A nanobody against a putative 8-oxo-dGTP diphosphatase

The site on this putative 8-oxo-dGTP diphosphatase from Actinomycetes posed a problem of mixed chemistry. Its strands, loops and neighboring helix placed nonpolar side chains beside charged and polar groups, and a binder had to cover the former without leaving the latter short of water or a partner. Every structure and effect described here was predicted, and none was measured.

Target sequence: MQTNPGCVAVILTSRQEIILQHRDDKPEICWPGYWSLPGGGAEPGETPMDTVLREIKEETGVVPDEIAEVPVTPYEPAKNPPHVFLGSWDGAEQDLVLGEGQALRLFPMSQLPQKMPPHIRHYIDQLIRGVTES

Starting nanobody (VHH): QVQLQESGGGLVQAGGSLRLSCAKSGRSSSVNTMGWFRQAPGKEREFVAAIIMFVGATNYADSVKGRFTILRDKGMNTAYLQMNSLEPEDTAVYYCAAGPYLSSDPEDFDFWGQGTQVTVSS

Here is the predicted structure of the unmutated complex.
Amino acid sequence: MQTNPGCVAVILTSRQEIILQHRDDKPEICWPGYWSLPGGGAEPGETPMDTVLREIKEETGVVPDEIAEVPVTPYEPAKNPPHVFLGSWDGAEQDLVLGEGQALRLFPMSQLPQKMPPHIRHYIDQLIRGVTES
Amino acid sequence: QVQLQESGGGLVQAGGSLRLSCAKSGRSSSVNTMGWFRQAPGKEREFVAAIIMFVGATNYADSVKGRFTILRDKGMNTAYLQMNSLEPEDTAVYYCAAGPYLSSDPEDFDFWGQGTQVTVSS
Repeated sequence: MQTNPGCVAVILTSRQEIILQHRDDKPEICWPGYWSLPGGGAEPGETPMDTVLREIKEETGVVPDEIAEVPVTPYEPAKNPPHVFLGSWDGAEQDLVLGEGQALRLFPMSQLPQKMPPHIRHYIDQLIRGVTES
Repeated sequence: QVQLQESGGGLVQAGGSLRLSCAKSGRSSSVNTMGWFRQAPGKEREFVAAIIMFVGATNYADSVKGRFTILRDKGMNTAYLQMNSLEPEDTAVYYCAAGPYLSSDPEDFDFWGQGTQVTVSS
């Protein structure tokens, strides 16, 4: 998971669940052992949409049913946020294909894990404002 | 550039049902969410429900959870509010709203309808 500007995807199911990736525990990566969004940096010649679709498929096996870029406010005031995409997918957790990290899980939007990078939490909270933990 | 038109309000007895509709016209690339707010006489406007139009993800106020359902059409131009088990406390002007986020905060909604009256008699 990149910590620099790039693309990330908030992929929701009709059951109000979000796909999160459990990052490896390797000390040389950013946010080891944290839950984050699928995503990554652009390869040469990619648009942000090209990037996010490639990264989602590589990391999770998912091809979203619908997907669009959505506006977000920066987590750090002087820094541009990544391109954030909102997508839909109605598969089950066992249909996810782990391509990177330790695990993939579907989390209820009301019960996000505590161990998330704060900027990732910021973007998710922005998109699903008003959803409270039960 | 975006206009919202509510319909479906009216008078209903307690325990009854109504379905509100909100038709969106015009285009904005940043409008992903439609929602419903309501305002009773002498009270502040309160959140009812919202839906991300192309994703189908929803949020509800606690006071309506289990009784109200927000729905969308596949054309992404109309949101509905199915209101079941109506109570006199649901009496209010219901406003359709549109904006970029799944939110309960009226400041996150850029476009508003004129409102439709729902009256629940005991």

Residues are numbered sequentially along each chain, not by an antibody scheme. Each step edited the reference, meaning the best binder so far. The first reference was the starting nanobody, which could not be placed on the target with confidence.

Step 1 was A57I in CDR2, where the alanine had no reliable contacts to describe. The edit was computed to be strongly favorable and became the reference. I57 packed against target L12, Q16 and M109. The larger nonpolar side chain probably covered a patch that a methyl group could not, giving the loop an anchor.

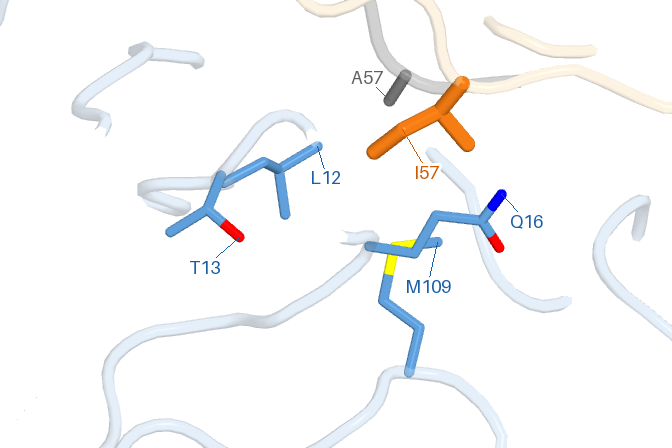
A57I beside target L12, T13, Q16 and M109, with the old side chain in gray, the new one in orange and target residues in blue. Each close-up shows one of several predicted models, with close polar atoms joined by dashes; the text counts only contacts that most of the models share.

Step 2, P106L, replaced a CDR3 proline that had no consistent contact with the target. It was computed to be favorable and was kept. L106 made no lasting contact either, but binder D105 gained a salt bridge to target R129. Removing the proline ring may have let the loop adopt a more suitable shape.

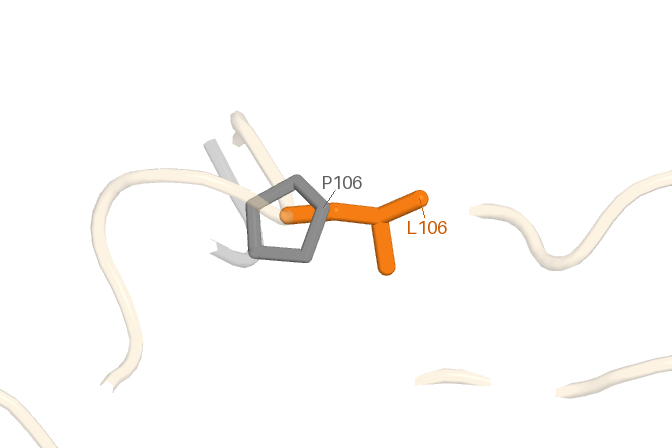
P106L, with no target residue near enough to be drawn.

In step 3, N59D changed a CDR2 asparagine that rested on target G130. The change was computed to be strongly unfavorable and was dropped. D59 only grazed G130, and binder V55 lost its packing on target T13. Since the two side chains are similar in size, the likely cost was a negative charge near the backbone carbonyls at the end of the target helix.

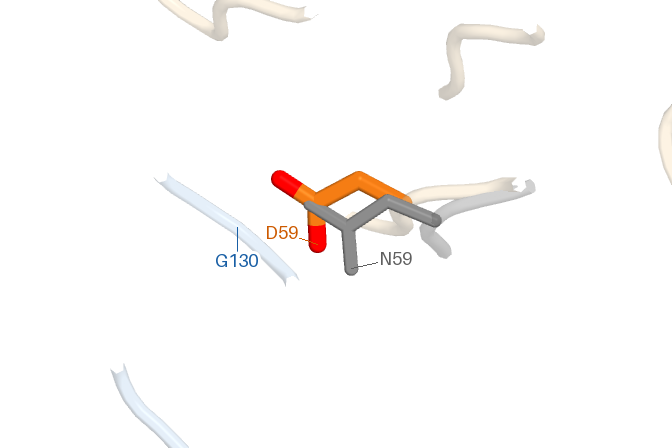
N59D beside target G130.

Step 4 combined I57F+S103I. I57 had lain against target L12, Q16 and M109, while S103 in CDR3 only brushed target R129. Computed to be strongly unfavorable, the pair was discarded. The binder no longer had a dependable placement, so there were no new contacts to read. Either larger side chain might have crowded the interface.

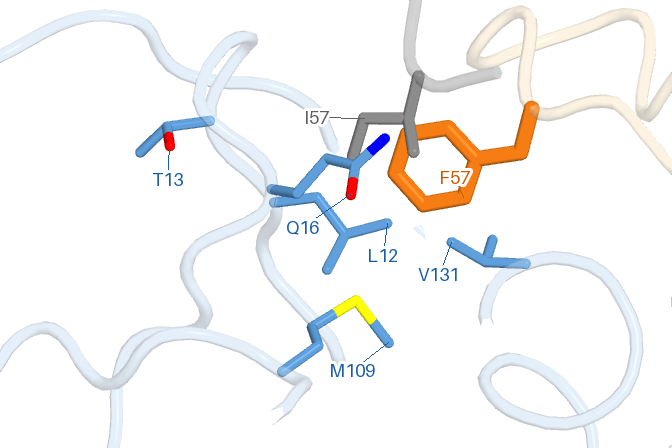
I57F with target L12, T13, Q16, M109 and V131.

Step 5 was V55R+I57E+D108L. V55 had packed on target L12, T13 and S88, and I57 on target L12, Q16 and M109, while D108 in CDR3 formed a salt bridge with target R129. This set was computed to be highly unfavorable, and the reference stood. No reliable pose remained. Charging two nonpolar contacts and removing a salt bridge were all plausible costs, but their shares could not be separated.

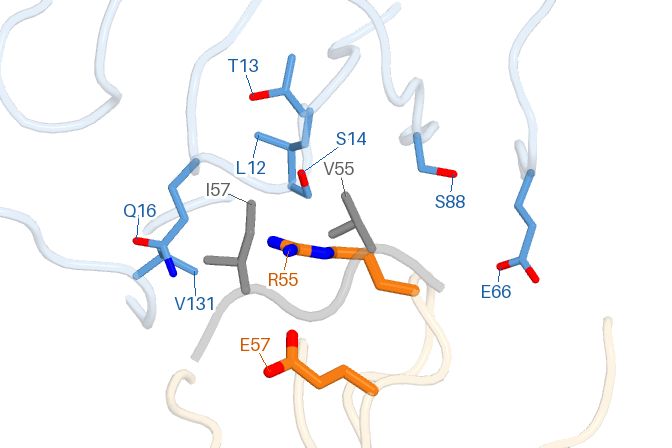
V55R+I57E with target L12, T13, S14, Q16, E66, S88 and V131.

Step 6 made Y101I in CDR3. The tyrosine had packed against target P71, Q126 and L127, with hydrogen bonds to Q126 and the P71 backbone. Its replacement was computed to be strongly unfavorable and was not kept. I101 retained only the L127 contact, while binder N32 came off target L86 and binder V55 off target T13. Isoleucine presumably lacked both the reach and the hydroxyl group needed to link the target's loop and helix.

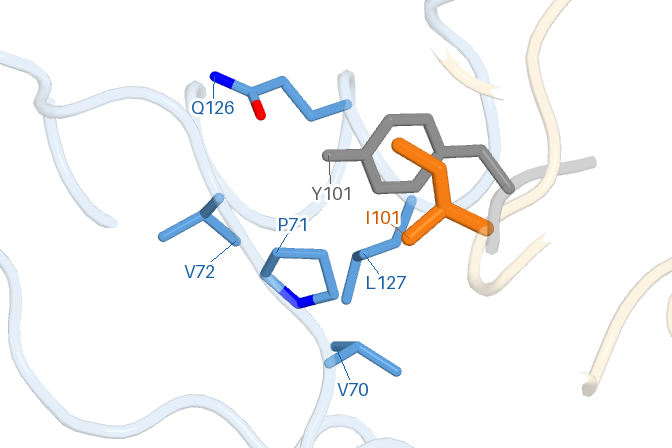
Y101I among target V70, P71, V72, Q126 and L127.

Step 7 paired F54M+E107S. F54 in CDR2 had covered target E66, L86, G87 and S88, and E107 in CDR3 had no regular target partner. Together they were computed to be strongly favorable, giving a new reference. M54 kept those contacts and added target I67, although the salt bridge from binder D105 to target R129 disappeared. A flexible methionine may have followed the strands more closely than a rigid ring, but this step did not separate the two edits.

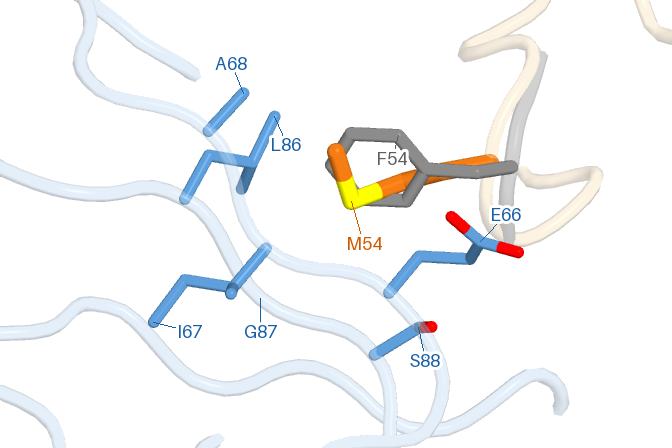
F54M against target E66, I67, A68, L86, G87 and S88.

Step 8 was M54F+D105E+L106P. M54 had touched target E66, I67, L86, G87 and S88, whereas neither CDR3 residue had a stable contact. The combination was computed to be unfavorable by a wide margin and was set aside. F54 missed I67, and E105 and P106 found no partners. Binder V55, N59 and Y101 also lost packing on target T13, G130 and P71, respectively. This suggested a general loosening that could not be assigned to one edit.

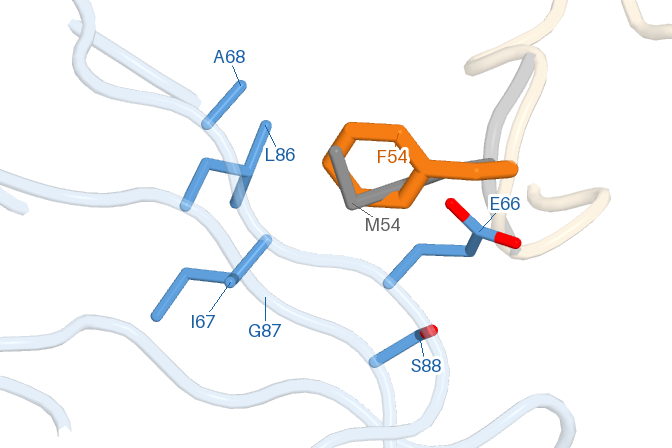
M54F against target E66, I67, A68, L86, G87 and S88.

Step 9 applied I57F alone, at the isoleucine that met target L12, Q16 and M109. It was computed to be unfavorable, so isoleucine stayed. F57 kept the same partners and reached target I128. Binder L102 also gained packing on I128 but lost its backbone hydrogen bond with target G130. The ring may have made room for itself at the expense of CDR3's fit to the helix.

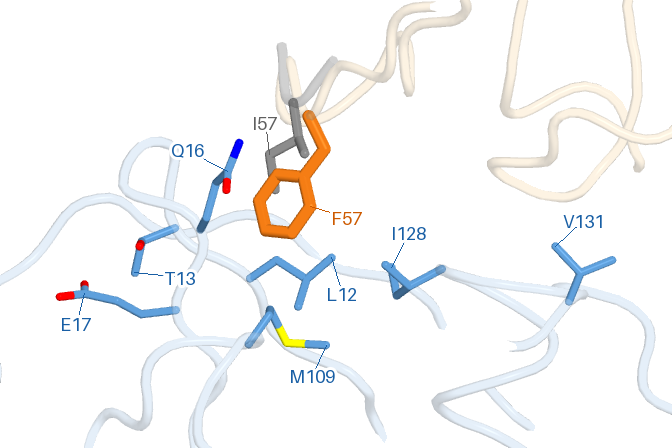
I57F with target L12, T13, Q16, E17, M109, I128 and V131.

In step 10, M54Y replaced the methionine lying across target E66, I67 and L86 through S88. The edit was computed to be strongly unfavorable and was dropped. The binder shifted, with Y54 now on target A68 and V70. Binder I52 gained target L86, and binder V55 traded target T13 for E66 and L86. Binder S30 and N32 lost target P71 and L86, respectively. The bulky ring and its hydroxyl probably could not settle where methionine had.

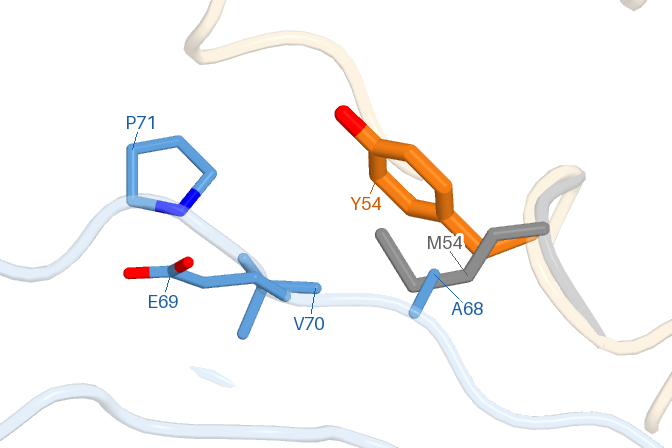
M54Y with target A68, E69, V70 and P71, the old binder laid onto the new pose.

Step 11, T33V, altered a CDR1 residue with no persistent target contact. It was computed to be about neutral, and the reference was unchanged. V33 had no such contact either, so exchanging a hydroxyl for a methyl group apparently mattered little here.

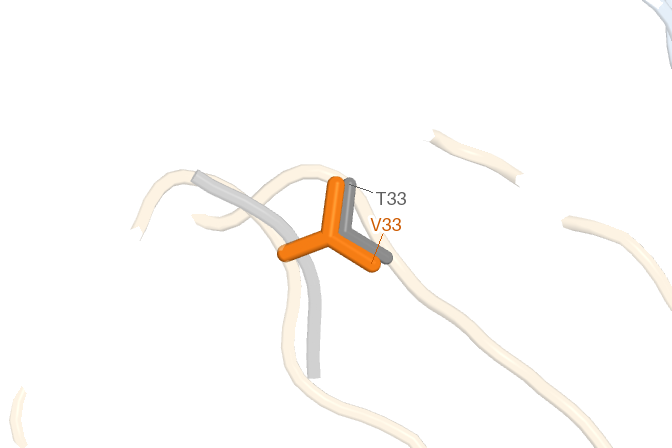
T33V, with no target residue close enough to show.

Step 12 was L102V in CDR3, where the leucine's backbone was hydrogen bonded to the backbones of target L127 and G130. The substitution was computed to be strongly unfavorable and was rejected. V102 packed on target I128 and V131 and kept the G130 bond, but lost the one to L127. Binder I57 gained target V131, and binder V55 lost target T13. Branching next to the main chain may have disturbed the hydrogen bond geometry.

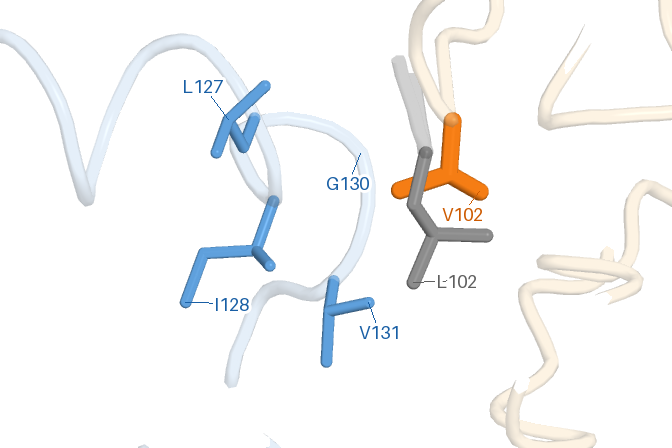
L102V beside target L127, I128, G130 and V131.

Step 13 joined V55T+I57L. V55 had sat against target L12, T13, S14 and S88, and I57 against target L12, Q16 and M109. The pair was computed to be highly unfavorable and went no further. T55 held only L12 and S88, while L57 kept Q16 and exchanged L12 and M109 for target V131. Added polarity at one position, altered branching at the other, or both may have spoiled the fit around L12.

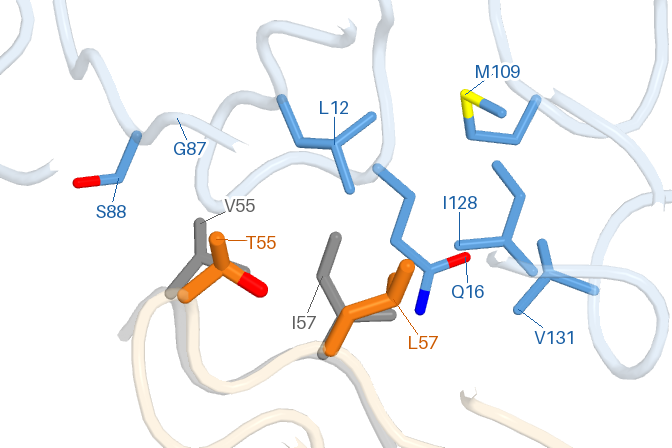
V55T+I57L with target L12, Q16, G87, S88, M109, I128 and V131.

Step 14 was M54F+L106P. M54 had packed on target E66, I67 and L86 through S88, and L106 had no steady partner. These edits were computed to be strongly unfavorable and were not adopted. F54 lacked the I67 and S88 contacts, P106 made none, and binder L102 gained a backbone hydrogen bond with target R129. Poorer coverage of the strands was a likely cost, though the proline could also have contributed.

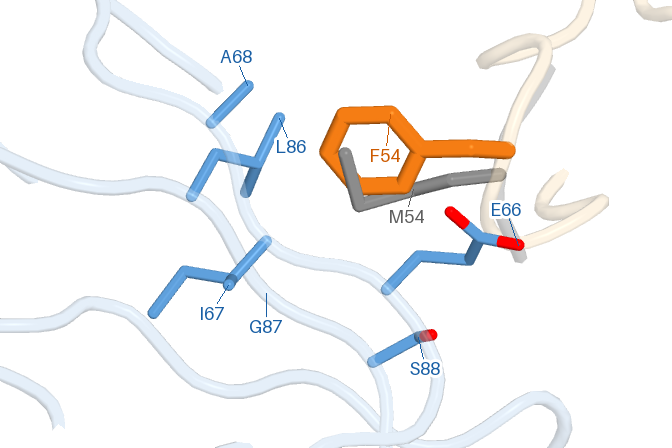
M54F beside target E66, I67, A68, L86, G87 and S88.

Step 15 combined S29T+I52L+V55T. S29 in CDR1 had skimmed target E69, and I52 in CDR2 had skimmed target L12, L86 and I128. V55 had packed on target L12, T13, S14 and S88. The set was computed to make little difference and was not carried forward. T29 lightly touched target A68 and E69, L52 packed on L86, T55 kept only S88, and binder L102 gained target V131. Either threonine was tolerable at position 55 or the gains elsewhere offset it.

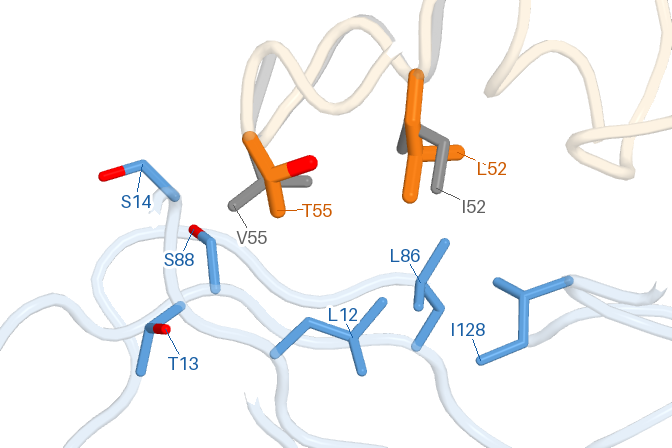
I52L+V55T with target L12, T13, S14, L86, S88 and I128.

Step 16 made M54F by itself, again at the methionine spanning target E66, I67 and L86 through S88. It was computed to be strongly unfavorable, and methionine remained. F54 touched target E66, A68 and L86, while binder S30, N32 and V55 lost target P71, L86 and T13, respectively. This isolated position 54 and suggested that methionine supplied much of the gain in step 7, probably by fitting the strands without displacing its neighbors.

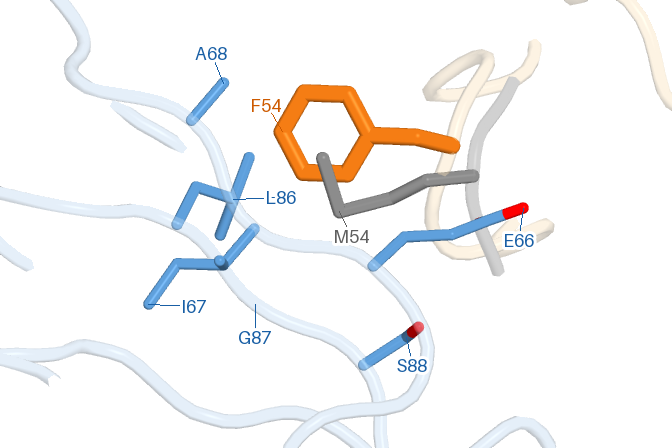
M54F with target E66, I67, A68, L86, G87 and S88.

In step 17, L102M changed the leucine whose main chain bonded to target L127 and G130. Computed to be unfavorable, it was left out. M102 preserved both hydrogen bonds and packed on target G130 and V131. Binder I57 also gained V131, while binder N59 lost G130. The longer side chain may have competed with N59 for space, but the contacts did not clearly explain the result.

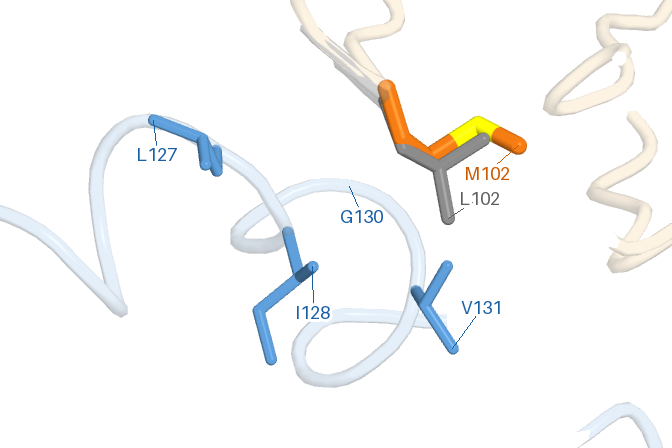
L102M beside target L127, I128, G130 and V131.

Step 18 was V31D+T33V+N59L. Neither CDR1 residue had a consistent target contact, and N59 rested on target G130. The combination was computed to be favorable and became the reference. D31 and V33 still had no regular partners, L59 packed on G130, and binder S30 lost target P71. Leucine may have been easier to bury against glycine than an amide was, but the contacts showed no clear gain and no single edit could be credited.

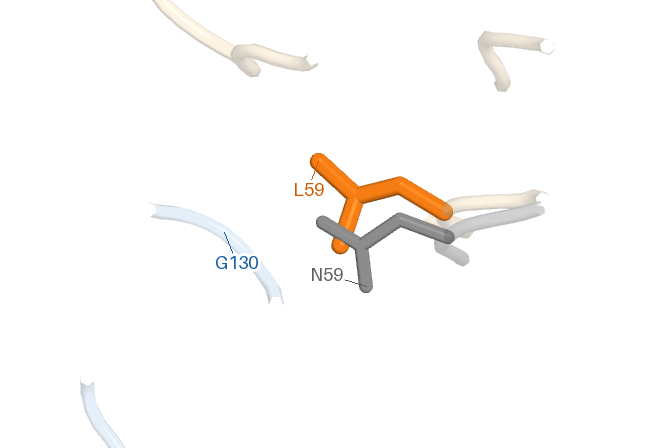
N59L beside target G130.

That design was the best overall. It carried V31D+T33V+F54M+A57I+N59L+P106L+E107S, was computed to be far more favorable than the start, and had a confidently predicted interface.

Final sequence: QVQLQESGGGLVQAGGSLRLSCAKSGRSSSDNVMGWFRQAPGKEREFVAAIIMMVGITLYADSVKGRFTILRDKGMNTAYLQMNSLEPEDTAVYYCAAGPYLSSDLSDFDFWGQGTQVTVSS

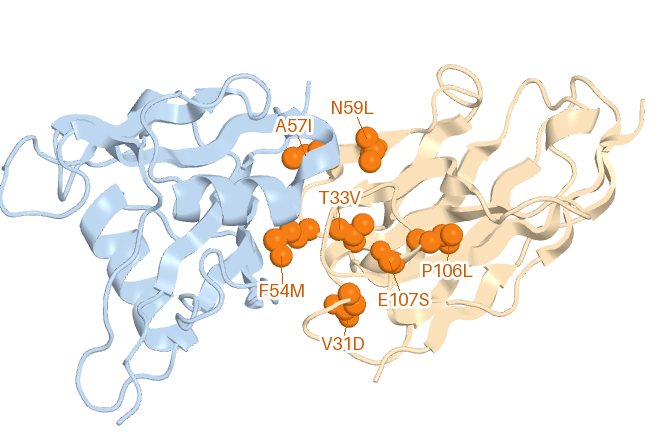
The whole final complex, with the target in pale blue, the binder in pale orange and side chains that differ from the start as orange spheres.

The predictions favored a binder that covered the target's strands with nonpolar, nonaromatic CDR2 side chains. Flexible M54 lay across target E66, I67 and L86 through S88, compact V55 met target L12 through S14 and S88, and branched I57 met target L12, Q16 and M109. An uncharged residue at binder position 59 suited target G130. Binder N32, framework M76 and P100 added packing on target L86, E66 and P71, respectively, but were never varied.

Along the helix, the predictions favored tyrosine at binder position 101, hydrogen bonded to target Q126 and the P71 backbone, and leucine at 102, with its backbone bonded to target L127. Binder D108 paired with target R129, although its contribution was never isolated. The changes to avoid were aromatic rings at 54 or 57, aspartate at 59, proline at 106, the tested replacements of Y101 and L102 and, less certainly, charges at 55 and 57. Extra contacts did not by themselves improve a design, particularly when they came at the cost of a backbone hydrogen bond.